Scientist: The target is the archaeal large ribosomal subunit protein eL30: MPKAKVRIEDELKILVNTGKVILGAKRTLHMLKLGKLKMVIVAKNCPSPYYEDIIETCEIANVPYIIYSGSGKALGFACKRPHVISALGIIDFGSSRLDTFIERKQEKGAE

The starting nanobody, numbered sequentially along its chain, is: EVQLLESGGGLVQAGDSLRLSCAASGRTLSIYSMGWFRQAPGKEREFVAAIHRGVGYTYYADSVKGRFTISRDNAKNTVYLQMNSLKPEDTAIYYCAAAVAIDSFELTEESDYDYWGQGTQVTVSS

Colleague: All structures and effects here come from computation, and none is measured by experiment.

Scientist: The first round is G56D in the binder's CDR2, where the glycine just grazes target E103. Is the variant predicted to hold on as well as before?

Colleague: Yes, and even better, so it becomes the parent for the next mutation. The aspartate only brushes target R104, but the pose shifts and binder F105 gains contact with target R97. The benefit may come from that repositioning more than from the aspartate's own contact.

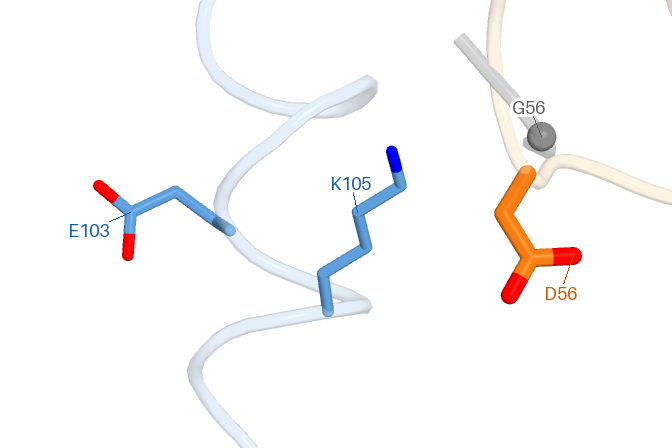
G56D is shown near target E103 and K105, with the old residue gray, the new one orange and the target's residues blue. Dashes in these pictures mark polar contacts in a single prediction; the text follows the consensus of the predictions, so the two can differ.

Scientist: In CDR3, E106 lies against target K5 and hydrogen-bonds to the backbone of target V6. Tell me what E106D does to affinity.

Colleague: It lowers predicted affinity sharply, and the variant has no reliable pose. Aspartate keeps the charge but is one carbon shorter, so it may be unable to reach that backbone.

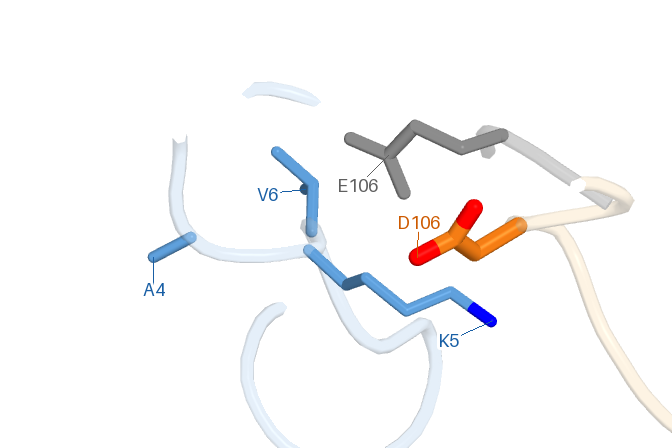
E106D is overlaid on the parent's pose beside target A4, K5 and V6.

Scientist: S33 in CDR1 has no consistent contact with the target. Does S33A do anything to binding at all?

Colleague: Yes, it weakens predicted binding. The alanine makes no lasting contact either, while binder Y60 gains contact with target E107, and binder E106 with target V6. These contacts don't explain the decline.

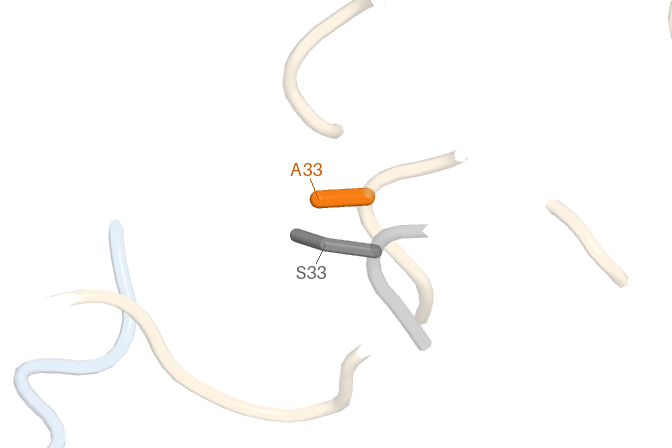
S33A is shown with no target residue near enough to draw.

Scientist: S104 in CDR3 rests against target K5 and R7. If we introduce S104I, should we expect the binder to improve?

Colleague: No, expect a steep decline, with no dependable placement on the target. The serine's neighbors in the loop bond to the target's backbone, and a bulkier, branched side chain between them may disturb that alignment.

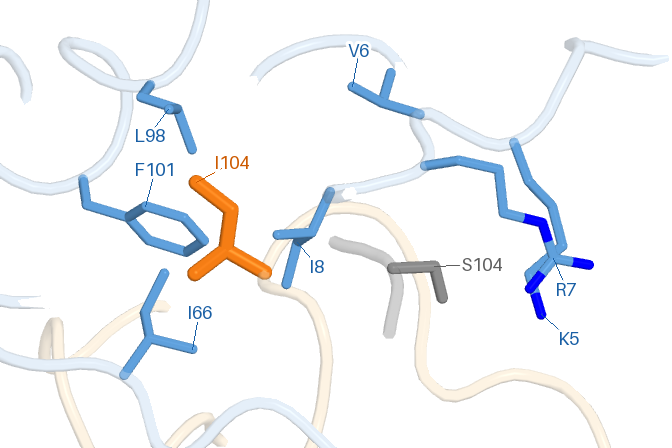
S104I is superimposed on the parent's pose, with target residues including K5, V6, R7 and I8.

Scientist: G54 in CDR2 shares a backbone hydrogen bond with target Y65. Does the G54R variant still hold on as well?

Colleague: No, it is predicted to hold on far less well, and its position is uncertain. Glycine allows a close approach and unusual backbone angles, either of which may be needed to meet this target strand.

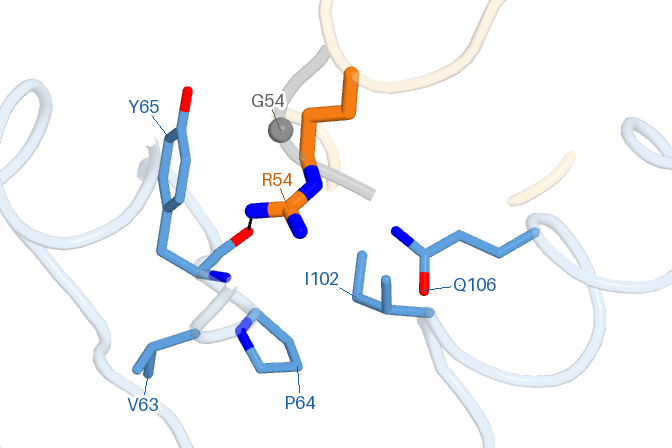
G54R appears with target residues including V63, P64 and Y65.

Scientist: Back to binder S104, beside target K5 and R7. Tell me what S104L does to affinity.

Colleague: Predicted affinity falls a long way, and no convincing pose emerges. Leucine branches farther from the backbone than isoleucine, so the trouble probably goes beyond where the branch sits.

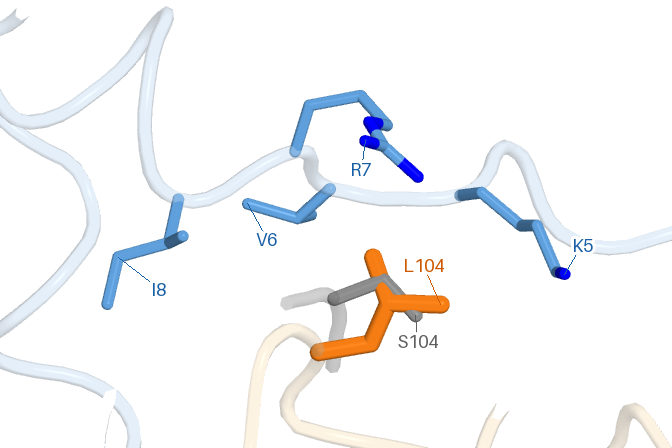
S104L is shown with target K5, V6, R7 and I8.

Scientist: V55 in CDR2 nestles against target P64 and F101. Does V55R make any difference to binding?

Colleague: Yes, it greatly weakens modelled binding and leaves the pose unresolved. Proline and phenylalanine offer a nonpolar surface, which probably suits a compact valine better than a long, charged arginine.

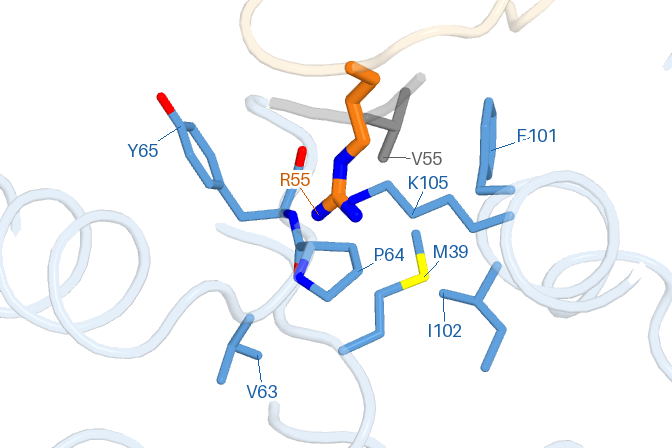
V55R is laid onto the parent's pose among target residues including P64, Y65 and F101.

Scientist: Y57, also in CDR2, leans on target T100 and F101 in a helix. Should we expect Y57W to improve the binder?

Colleague: No, expect a large decline. There is no trustworthy pose to inspect, but tryptophan's larger ring system may not fit where tyrosine does. The parent still carries only G56D.

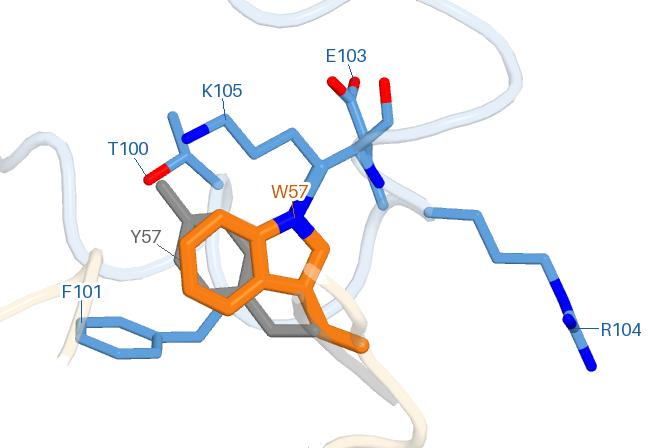
Y57W is shown with target residues including T100, F101 and R104.

Scientist: H52 in CDR2 also touches target F101. Does the H52Y variant hold on as well as the parent?

Colleague: Yes, and far better in the prediction, so H52Y joins G56D in the parent. The tyrosine keeps the contact with target F101, and binder E106 gains a backbone hydrogen bond to target K5. A larger, less polar ring than histidine's plausibly covers the phenylalanine better.

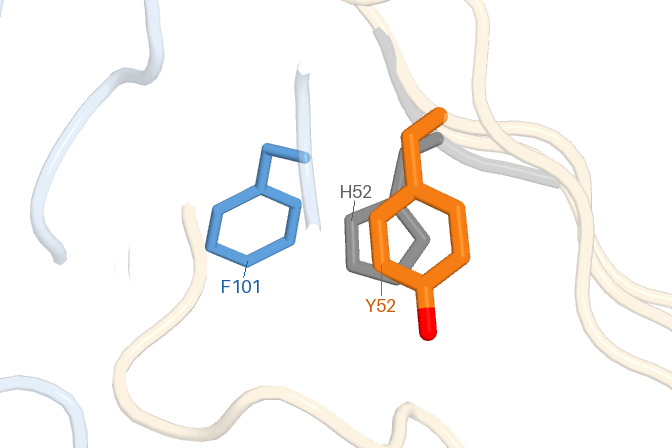
H52Y is shown beside target F101.

Scientist: In this parent, binder S104 contacts target K5. Tell me what S104D does to affinity.

Colleague: It lowers computed affinity severely, with no credible pose. An acid might seem a natural partner for lysine, but binder E106 and D112 already engage that residue. Another negative charge could repel them or distort the loop.

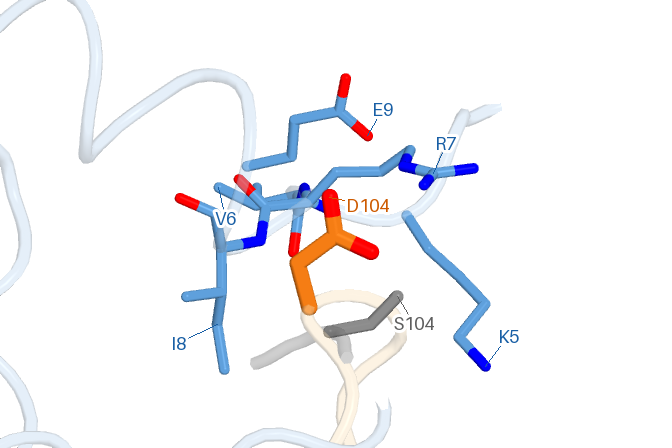
S104D is overlaid on the parent's pose along target K5 through E9.

Scientist: Next is I102F+D103E in CDR3. Binder I102 touches target I8 and I66 and makes backbone hydrogen bonds with target I67 and S69, while binder D103 makes one with target I8. Does the pair do anything to binding?

Colleague: Yes, it weakens predicted binding. Those contacts all persist, the phenylalanine reaches target F101, and the glutamate forms a salt bridge with target R7, but binder V100 loses target K44. The added bulk may unsettle the loop, though neither mutation can be blamed separately.

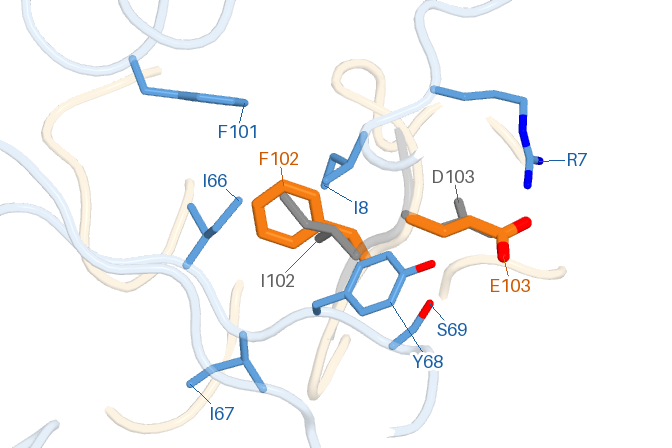
I102F+D103E is shown with target residues including R7, I8, I66 and F101.

Scientist: Binder S104 touches target K5, and D112, also in CDR3, forms a salt bridge with that lysine. If we introduce S104I+D112E, should we expect improvement?

Colleague: No, expect a major decline, with no well-defined pose. S104I alone does similar damage in an earlier parent, so it could account for this result. The effect of D112E itself remains unknown.

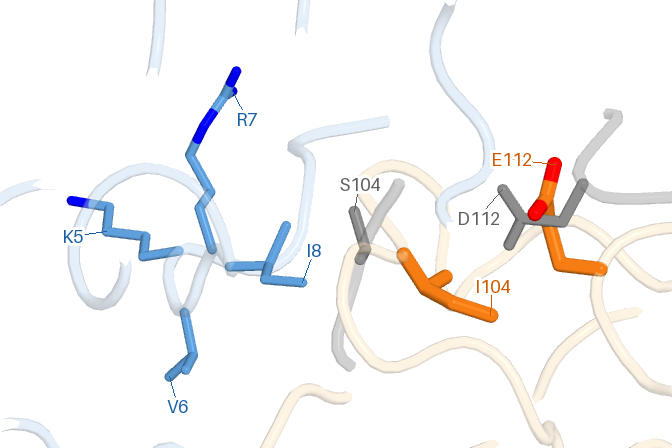
S104I+D112E appears with target K5, V6, R7 and I8.

Scientist: Now I102V+F105L in CDR3. Binder I102 sits against target I8 and I66. Binder F105 bonds to target V6 through the backbone and touches target V6, I8, E11, R97, L98, T100 and F101. Does the variant hold on as well?

Colleague: Yes, it is predicted to hold on better, and both mutations enter the parent. The valine still touches target I66, and the leucine target V6, T100 and F101. Their backbone bonds survive, the valine adds another to target S69, and binder V55 gains target Y65 and I66. Smaller side chains may let both loops settle closer, but the credit belongs to the pair.

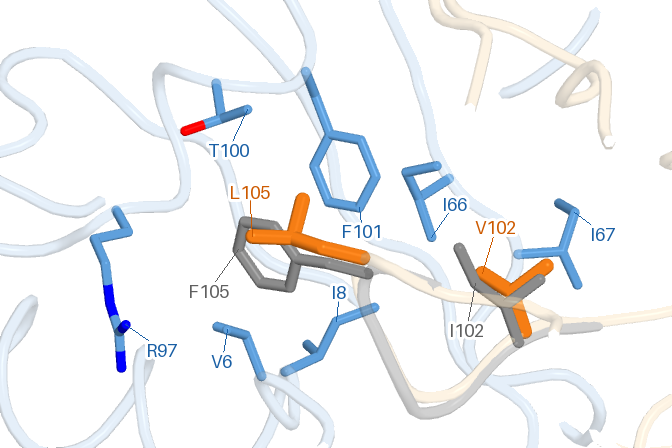
I102V+F105L is shown with target residues including V6, I66, T100 and F101.

Scientist: Binder E106 now touches target K5 and V6 and hydrogen-bonds with both. Tell me what E106G does to affinity.

Colleague: It cuts predicted affinity heavily. Glycine keeps no stable contact, binder V55 loses target Y65, and binder A101 loses target K44. Together with E106D, this suggests that glutamate's full reach helps anchor the loop.

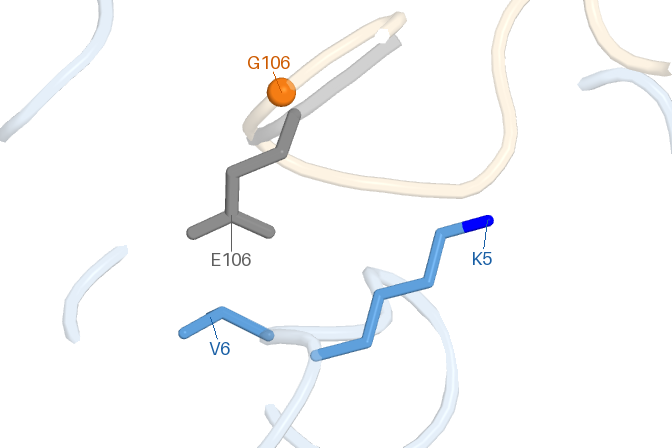
E106G is shown next to target K5 and V6.

Scientist: Binder V55 now lies against target P64, Y65, I66 and F101. Does V55A affect binding at all?

Colleague: Yes, expected binding is much weaker. Alanine retains only target F101, and binder E106 loses its backbone bond to target K5. It seems too small to fill this patch, whereas arginine is probably too long and polar.

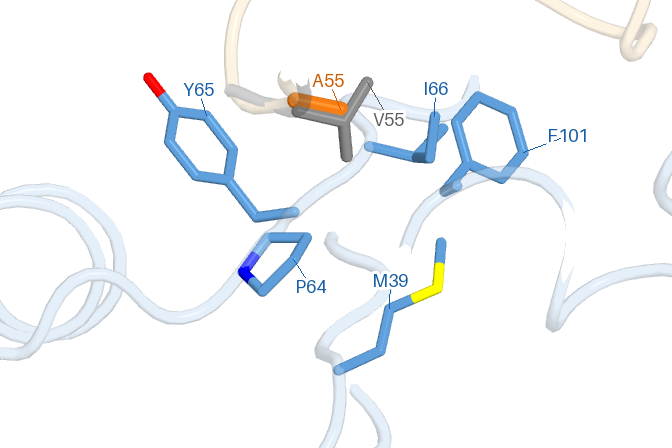
V55A is shown with target M39, P64, Y65, I66 and F101.

Scientist: Binder S104 still rests on target K5. Should we expect an improvement from S104R?

Colleague: No, expect a decline. Arginine touches target K5, V6 and R7, but binder V55 loses target Y65 and I66, and binder A101 loses target K44. Making room for a larger residue here appears to cost contacts elsewhere.

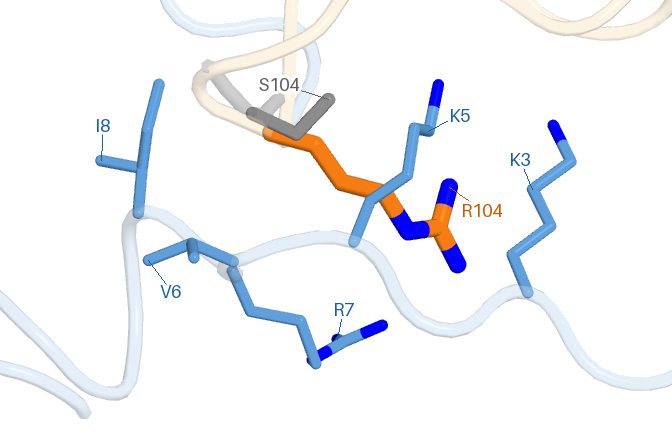
S104R appears with target K3, K5, V6, R7 and I8.

Scientist: In CDR3, V100 touches target K44, while E106 has its contacts and hydrogen bonds with target K5 and V6. Does the V100P+E106I variant hold on as well as the parent?

Colleague: No, its predicted hold is far weaker. The pose shifts, with the proline just skimming target I67 and the isoleucine touching only target V6. Binder S104 gains a hydrogen bond to that valine's backbone and binder L105 reaches target L98, but binder V55 loses target Y65 and I66, and binder V102 also loses target I66. Losing the glutamate is a plausible cause, though proline's rigidity may contribute.

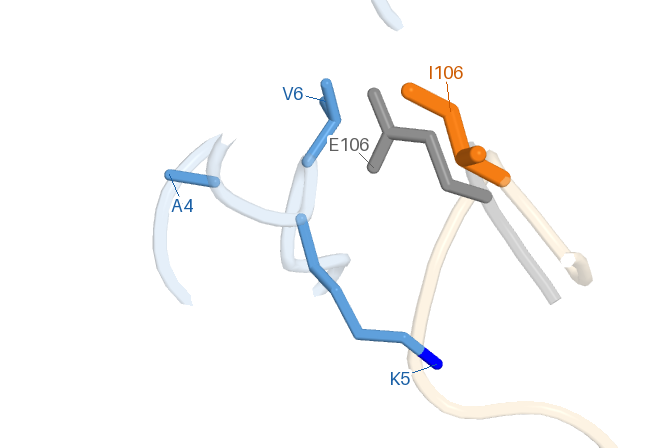
E106I is shown with target A4, K5 and V6.

Scientist: Which design comes out best overall?

Colleague: The one carrying H52Y+G56D+I102V+F105L, which is predicted to be far better than the start and has a confidently modelled interface. Its sequence is: EVQLLESGGGLVQAGDSLRLSCAASGRTLSIYSMGWFRQAPGKEREFVAAIYRGVDYTYYADSVKGRFTISRDNAKNTVYLQMNSLKPEDTAIYYCAAAVAVDSLELTEESDYDYWGQGTQVTVSS

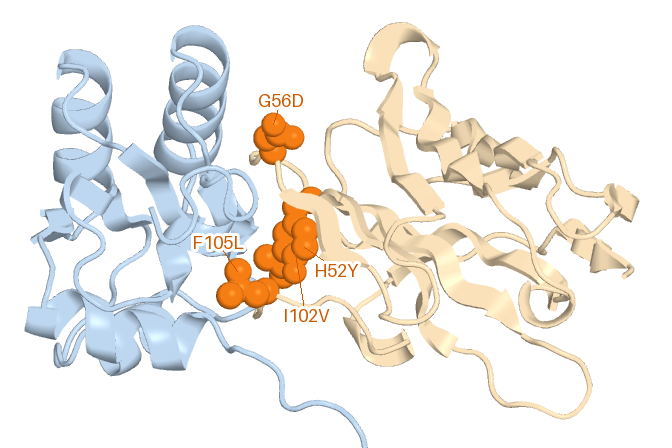
The whole final complex is shown with the target pale blue, the binder pale orange and the side chains that differ from the start as orange spheres.

Scientist: So what does this target want from a binder?

Colleague: The predictions favor loops that pair with its backbone: binder G54 with target Y65, V102 with target I67 and S69, D103 with target I8, and L105 with target V6. Around target F101, they favor tyrosines at binder positions 52 and 57 and a valine at 55. Moderately sized nonpolar residues, valine and leucine, do well together at 102 and 105.

They also favor a full-length glutamate at binder 106, reaching the target's backbone, and aspartate at 56, whose benefit may be indirect. The best design has salt bridges from binder D103 to target R7 and from binder D112 to target K5, plus a hydrogen bond from binder R53 to target Y65, although no round isolates their value.

On the binder, the predictions argue against bulk or charge in place of S104, arginine at 54 or 55, tryptophan at 57, alanine at 33, and shortening V55 or E106. Overall, they favor side chains sized to let both loops sit snugly, even when a larger one would touch more of the target.